Student: The target is a bacterial DUF559 domain-containing protein: MSEPSSLERTFTFYWRALADGLPEPERECRFASPRRWRFDFAWPAQRVAVECDGGTYSGGRHTRGDGYRRDAEKLNAASALGWRVFRVTADMLRDDPHGVVDMVRAAVERREGDGRF

The starting nanobody, numbered sequentially along its chain, is: QVQLQESGGGLVQAGGSLRLSCKASGITFRAYSFTWYRQAPGKERELVALITPRGKTETVDSVKGRFTISRDNVQNTVYLEMNNLKPEDTAVYYCNAYNHRTKESYWGQGTQVTVSS

A model of the two together, with the target as the first chain:
């Protein structure tokens, strides 16, 4: 997408404000070539990603049968490739923005359990 | 009892300036992040600026360079300095206080800013 959604802009704002000393994420990161799946935000070196789930309020693609299956396939593929994917909704950021960022920040900073040998 | 009291709003011509204040009582002021939001009629509430307990600030791109958030820990007050105001800045401005450790969140009642062309 050429323009970020309101939810993506909100996450970016809180990340910049609260995740002091950490890099900005890569946007629209492809992770499973040749599939065209992309994460909204990614830290590829740490295999952490954030998906902004804007569909839970308005009947978006996550509420349609084919959309649910495609989302599940995408997330399962990400998990199989060792990604830690966080799904973030508008109400999560509204209700506990610091907690959302703290959760993602801890994953970006953490090395235990990442599968590196 | 916790109270956030915004003040400093009003009617101003385009290109003008205002300083909003958010006076907090009933909390340990130093422990809170403060966020200014605004809401225009018929629109969703949107972020404007945030300041952390340590004084780090973040401002949305649309007002960057024009708006500055600050805090005075002696007077328990957060400010929003608004310069070069534009008609699209017309909104009710709300102050939010948030403590990430306790998850406490408090809102003021808002102050109207109206920018005439």
């Amino acid at each position: 997408m050429s323009e970020p959604s309101s939810l993506e802009r909100t996450f970016t704002f809180y990340w910049r404000a609260l995740a002091d000393g950490l890099p900005e994420p890569e946007r629209e990161c492809r992770f499973a070539s040749p599939r065209r799946w992309r994460f909204d935000f990614a830290w590829p070196a740490q295999r952490v990603a954030v998906e902004c789930d804007g569909g839970t309020y308005s009947g978006g693609r996550h509420t349609r049968g084919d959309g649910y299956r495609r989302d599940a396939e995408k997330l399962n593929a990400a998990s199989a490739l060792g990604w830690r994917v966080f799904r973030v909704t508008a109400d999560m950021l509204r209700d506990d923005p610091h907690g959302v960022v703290d959760m993602v920040r801890a994953a970006v900073e953490r090395r235990e359990g990442d599968g590196r040998f | 009892q916790v109270q956030l009291q915004e003040s400093g709003g009003g009617l101003v011509q385009a290109g003008g300036s205002l300083r909003l204040s958010c006076k907090a009582s009933g909390i340990t002021f130093r422990a809170y992040s403060f966020t200014w939001y605004r809401q225009a009629p018929g629109k969703e509430r949107e972020l404007v600026a945030l300041i952390t307990p340590r004084g780090k600030t973040e401002t949305v791109d649309s007002v960057k360079g024009r708006f500055t958030i600050s805090r005075d820990n002696v007077q328990n007050t957060v400010y929003l300095e608004m310069n070069n105001l534009k008609p699209e800045d017309t909104a009710v401005y709300y102050c939010n206080a948030y403590n990430h450790r306790t998850k406490e969140s408090y809102w003021g009642q808002g102050t109207q800013v109206t920018v005439s062309s």

Every structure and binding outcome here comes from computation rather than measurement.

The first mutation is A31→N, at a CDR1 position with no lasting target contact. Is the target predicted to be held more firmly?

Tutor: Yes, more firmly. N31 makes no lasting contact either, and the binder's H100 loses a hydrogen bond to target D102, so the contacts don't explain the gain. We keep N31.

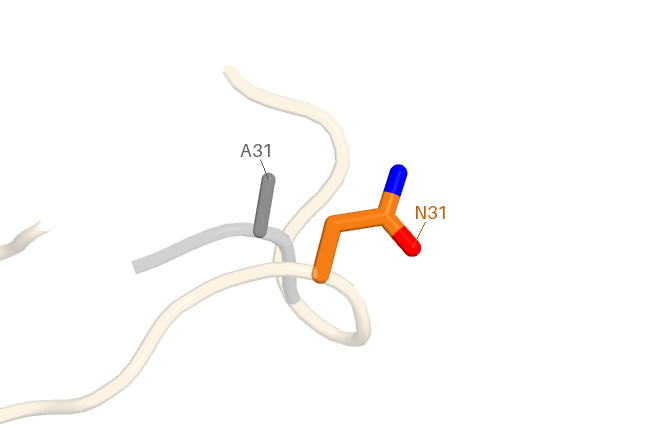
A31→N, with no target residue near enough to draw; close-ups show old side chains in gray, new ones in orange and target residues in blue. In every panel, a dashed line is a polar contact in that particular model; the text counts only contacts that most of the models share.

Student: Next is S33→I/E58→Y/K103→N. S33 grazes target H98, E58 in CDR2 rests on target F13, R16 and A17, and K103 in CDR3 forms a salt bridge with target D102. How does the interaction change?

Tutor: It is predicted to weaken greatly, with no reliable pose. Losing the salt bridge may contribute, but the three mutations can't be separated.

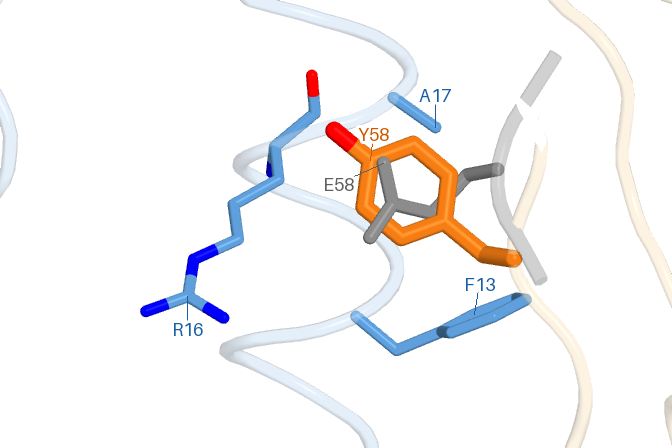
E58→Y beside target F13, R16 and A17.

Student: Characterise T52→Y/E58→I/Y98→S/H100→L. Besides E58's contacts, T52 brushes target A17 and L18, Y98 lies against target H98, and H100 skims target L18 and H98.

Tutor: Strongly unfavourable for predicted binding. No dependable complex emerges. Serine may be too small to replace the ring at 98, and tyrosine may crowd 52.

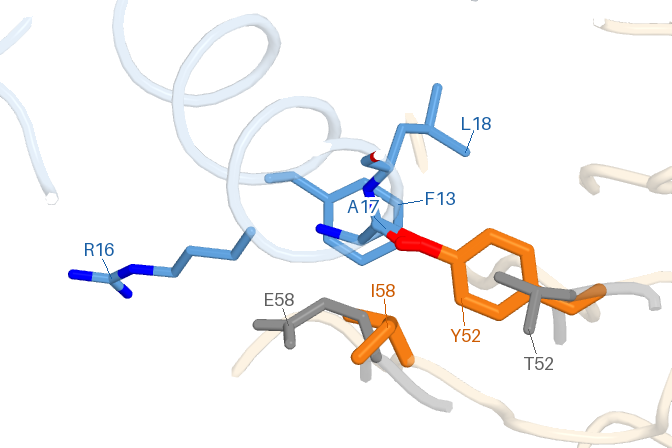
E58→I and T52→Y with target F13, R16, A17 and L18.

Student: Would binding be better or worse after L50→F/E58→W/Y98→L? L50 in CDR2 sits against target F13, Y14 and A17, while E58 and Y98 touch the target as before.

Tutor: Far worse, by prediction, and the placement is uncertain. Two larger rings may not fit against the same target helix.

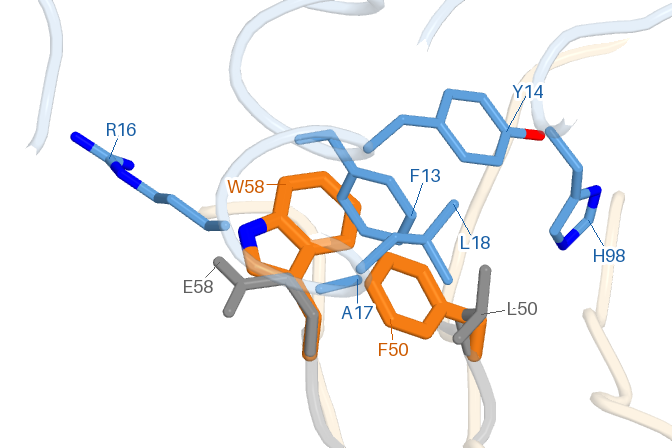
L50→F and E58→W overlaid near target F13, Y14, R16, A17, L18 and H98.

Student: I'm curious whether S33→T/K56→M/E58→S/Y98→L tightens the hold. K56 hydrogen-bonds to the backbone of target R16, touches A17 and forms a salt bridge with D20. S33 and Y98 meet target H98, and E58 the helix around F13.

Tutor: No, the predicted hold is much looser, with no trustworthy pose. Methionine can make neither of lysine's polar links, which is one plausible cause.

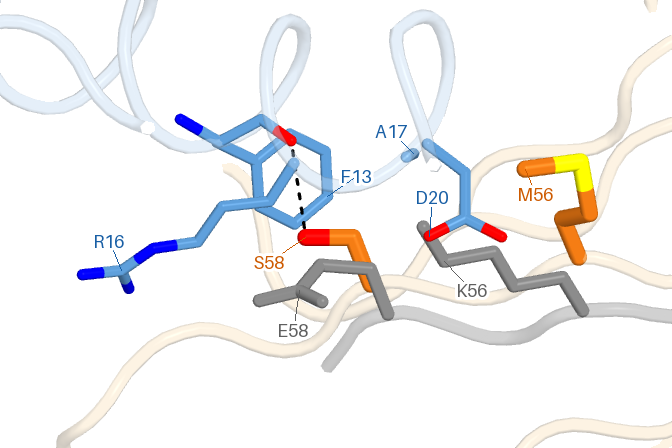
E58→S and K56→M with target F13, R16, A17 and D20.

Student: How does L50→I/T52→E/E58→D/T59→S alter the interaction? L50, T52 and E58 line the target's F13 to L18 stretch, and T59 just reaches F13.

Tutor: It is greatly diminished in the prediction, which settles on no pose. Even similar side chains differ in shape and reach, and E52 may bring charge too near nonpolar target A17 and L18.

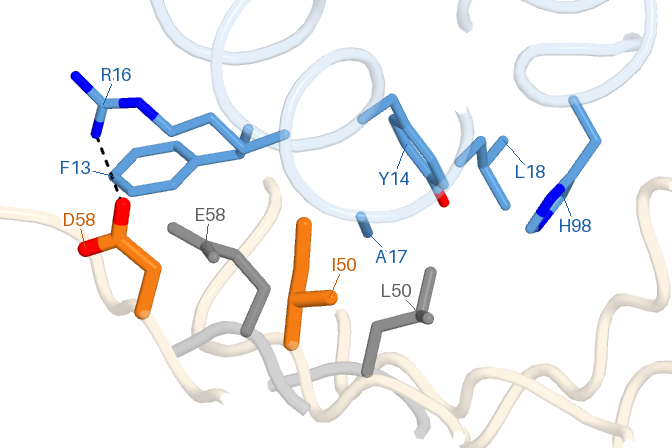
L50→I and E58→D with target F13, Y14, R16, A17, L18 and H98.

Student: What is the effect of N31→L/N99→D/R101→D/E104→R? None of these CDR1 and CDR3 residues stays in contact with the target.

Tutor: Neutral: predicted binding is about the same. The replacements make no lasting contact either, which probably explains why even charge reversals are tolerated. The best design so far still carries only A31→N.

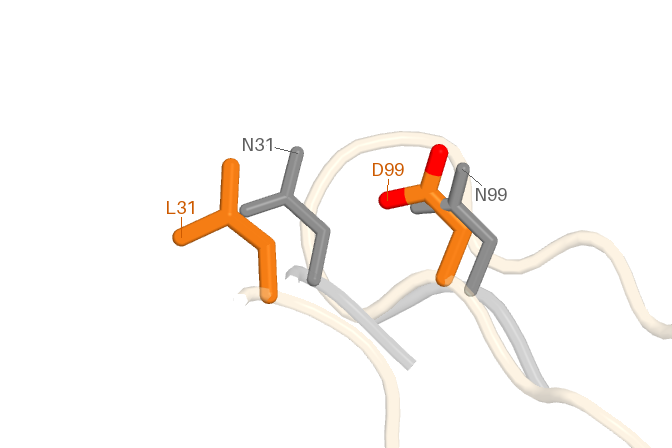
N31→L and N99→D, with no target residue near enough to draw.

Student: Better or worse after Y32→S/S33→N/T57→A/H100→R? Y32 and T57 have no lasting contact, S33 grazes target H98, and H100 skims target L18 and H98.

Tutor: Better, the model suggests. N33 now rests against target H98 and hydrogen-bonds to it, while S32, A57 and R100 make no lasting contact. Asparagine's longer polar side chain plausibly reaches where serine falls short, though this round doesn't isolate it. All four carry forward.

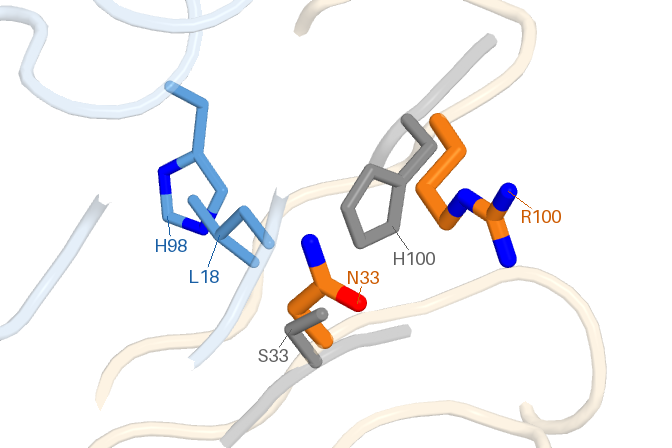
S33→N and H100→R with target L18 and H98.

Student: Does L50→H/E58→Y/T59→N/Y98→V hold the target more firmly than the best design so far? L50 touches target F13, Y14, A17 and L18, E58 touches F13, R16 and A17, T59 grazes F13, and Y98 meets H98.

Tutor: No, much less firmly, as modelled. The binder shifts: H50 hydrogen-bonds to target Y14, Y58 meets F13, A17 and L18, V98 lies against D95, and framework E44 and R45 reach target S6. Meanwhile, N33 loses target H98, and framework Y37 loses its hydrogen bond to target Y14. The new contacts apparently don't compensate.

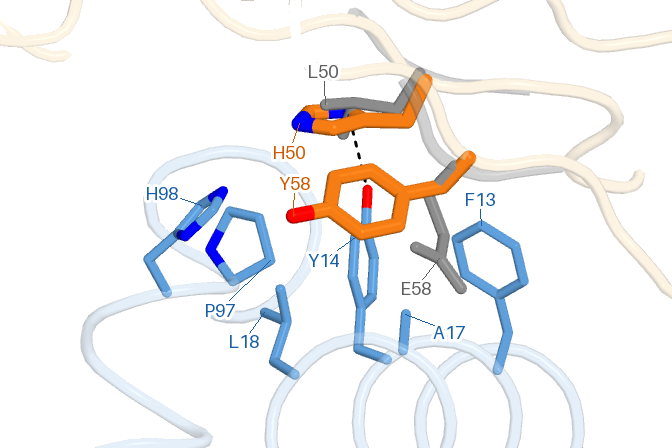
L50→H and E58→Y overlaid near target F13, Y14, A17, L18, P97 and H98.

Student: State how P53→K/E58→L/E104→R alters the interaction. Only E58 has lasting contacts, with target F13, R16 and A17.

Tutor: The predicted interaction is enhanced. L58 touches the same three residues, and K53 and R104 have no lasting partner. The gain comes despite the binder's R45 nearing the like-charged target R94. Leucine may suit the nonpolar F13 and A17 better than glutamate, but the isoleucine variant fared badly, so shape or the accompanying mutations must matter too. All three are kept.

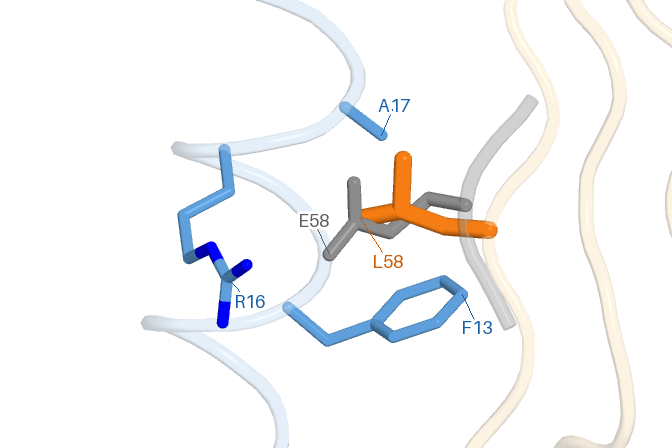
E58→L against target F13, R16 and A17.

Student: Characterise L50→W/T52→I/K56→R/T59→I. L50 covers target F13, Y14, A17 and L18, K56 links to target R16 and D20, and both threonines touch the same helix lightly.

Tutor: Very unfavourable for expected binding, with no credible pose. Arginine preserves the charge at 56, so added bulk, especially tryptophan's, is a likelier explanation.

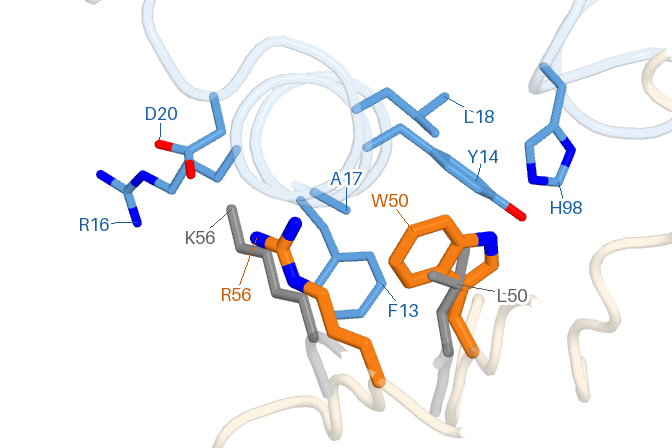
L50→W and K56→R with target F13, Y14, R16, A17, L18, D20 and H98.

Student: Better or worse after S32→Y/N33→S/R100→H, which restores three starting residues? S32 has no lasting contact and N33 hydrogen-bonds to target H98. In the best design so far, R100 forms a salt bridge with target D102, close to the like-charged R105.

Tutor: Far worse, according to the model, which can't place the binder reliably. The hydrogen bond and salt bridge may be important here. Earlier designs did dock with these three residues, so their effect seems to depend on the surrounding sequence.

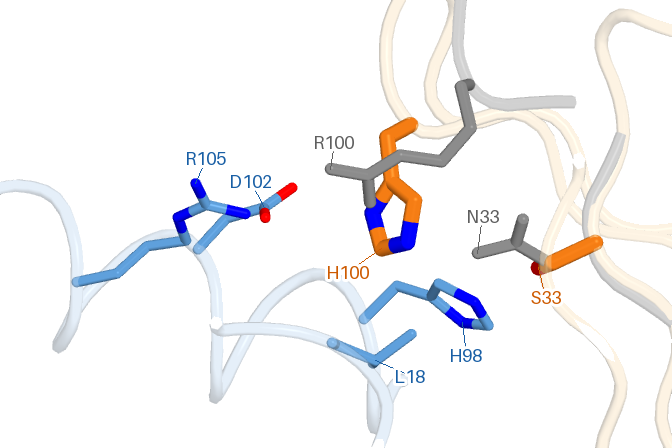
R100→H and N33→S overlaid near target L18, H98, D102 and R105.

Student: Is the hold firmer with N33→H/L50→E/T52→R/K56→S? N33 bonds to target H98, L50 and T52 meet the patch around target A17 and L18, and K56 pairs with target D20.

Tutor: No, it is predicted to be far weaker, without a convincing pose. Charges on a nonpolar patch and the loss of lysine's salt bridge could both contribute.

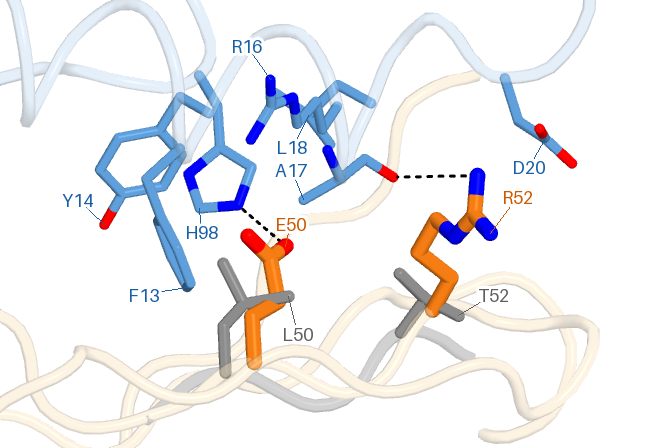
L50→E and T52→R with target F13, Y14, R16, A17, L18, D20 and H98.

Student: How does T35→E alone alter the interaction? T35 only brushes target Y14.

Tutor: Predicted binding drops sharply. E35 gains a hydrogen bond to target H98, but N33 loses its own. The glutamate seems to displace a useful partner, and burying its charge may be costly.

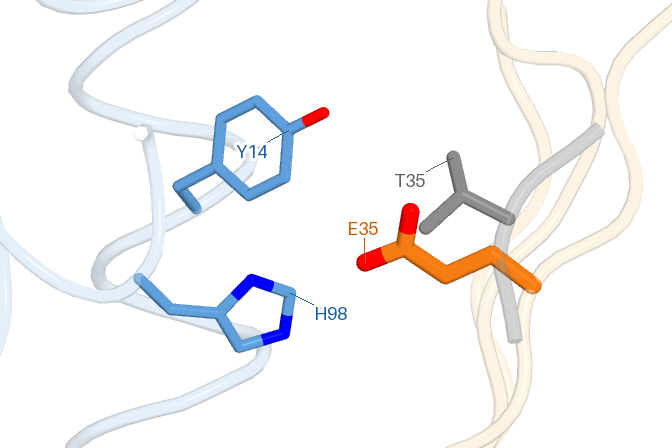
T35→E with target Y14 and H98.

Student: What is the effect of N33→S/L50→M/R54→L? N33 bonds to target H98, L50 covers target F13, Y14, A17 and L18, and R54 has no lasting contact.

Tutor: Unfavourable: predicted binding suffers. S33 only grazes target H98, and M50 trades target A17 for H98 while keeping its other contacts. L54 has no lasting partner. The lost hydrogen bond or the altered packing could be responsible.

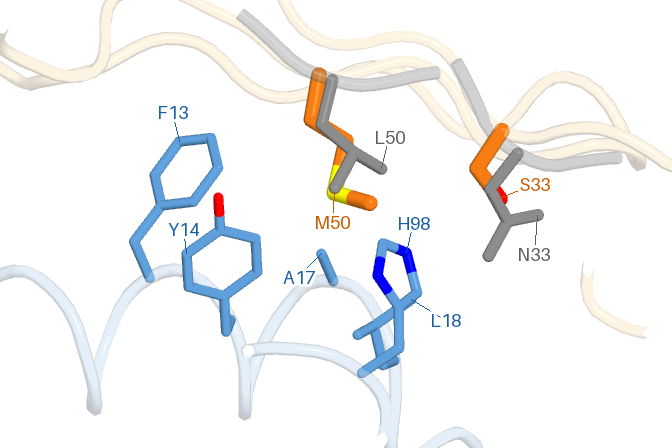
L50→M and N33→S with target F13, Y14, A17, L18 and H98.

Student: Better or worse after L50→Y/T52→L/L58→R? Both leucines touch target F13 and A17, L58 also meets R16, and T52 brushes A17 and L18.

Tutor: Much worse in the prediction, with no dependable pose. Tyrosine may crowd the helix, and R58 would put a positive charge beside target R16.

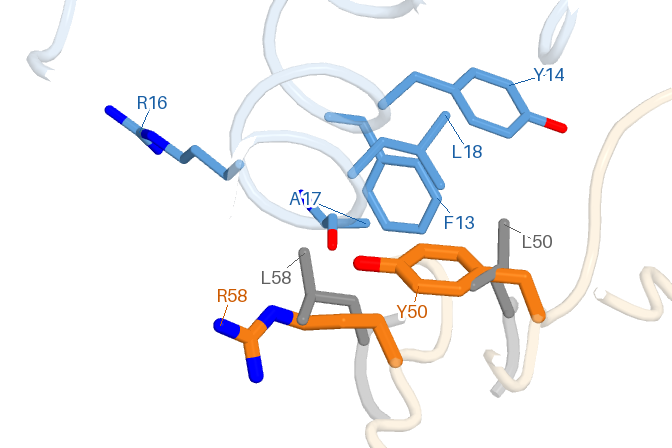
L50→Y and L58→R with target F13, Y14, R16, A17 and L18.

Student: Which design is best overall?

Tutor: The one from round ten, carrying A31→N/Y32→S/S33→N/P53→K/T57→A/E58→L/H100→R/E104→R. It has a confidently modelled interface and is predicted to bind far better than the start: QVQLQESGGGLVQAGGSLRLSCKASGITFRNSNFTWYRQAPGKERELVALITKRGKALTVDSVKGRFTISRDNVQNTVYLEMNNLKPEDTAVYYCNAYNRRTKRSYWGQGTQVTVSS

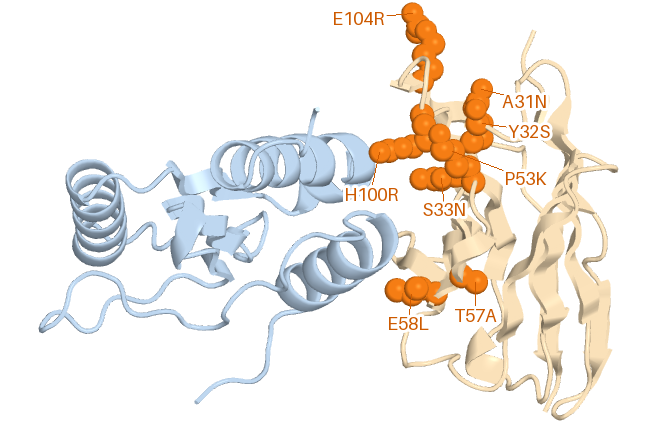
The final complex, with the target pale blue, the binder pale orange and side chains that differ from the start as orange spheres.

Student: What does this target want from a binder?

Tutor: The predictions favor medium-sized nonpolar side chains against the target's F13, Y14, A17 and L18, supplied by binder L47, L50, L58 and V60. Around them, they favor well-placed polar partners: binder Y37 for target Y14, K56 for the R16 backbone and D20, N33 for H98, and R100 for D102. The binder's Y98 adds a ring against target H98.

They disfavor glutamate at binder position 35, the only harmful mutation tested alone. Every variant replacing L50, T52, K56 or Y98 also loses ground, so bulky rings or charges at 50 and 52 look risky, as does giving up the lysine or tyrosine. Those mutations always come in groups, so the part each plays remains an inference.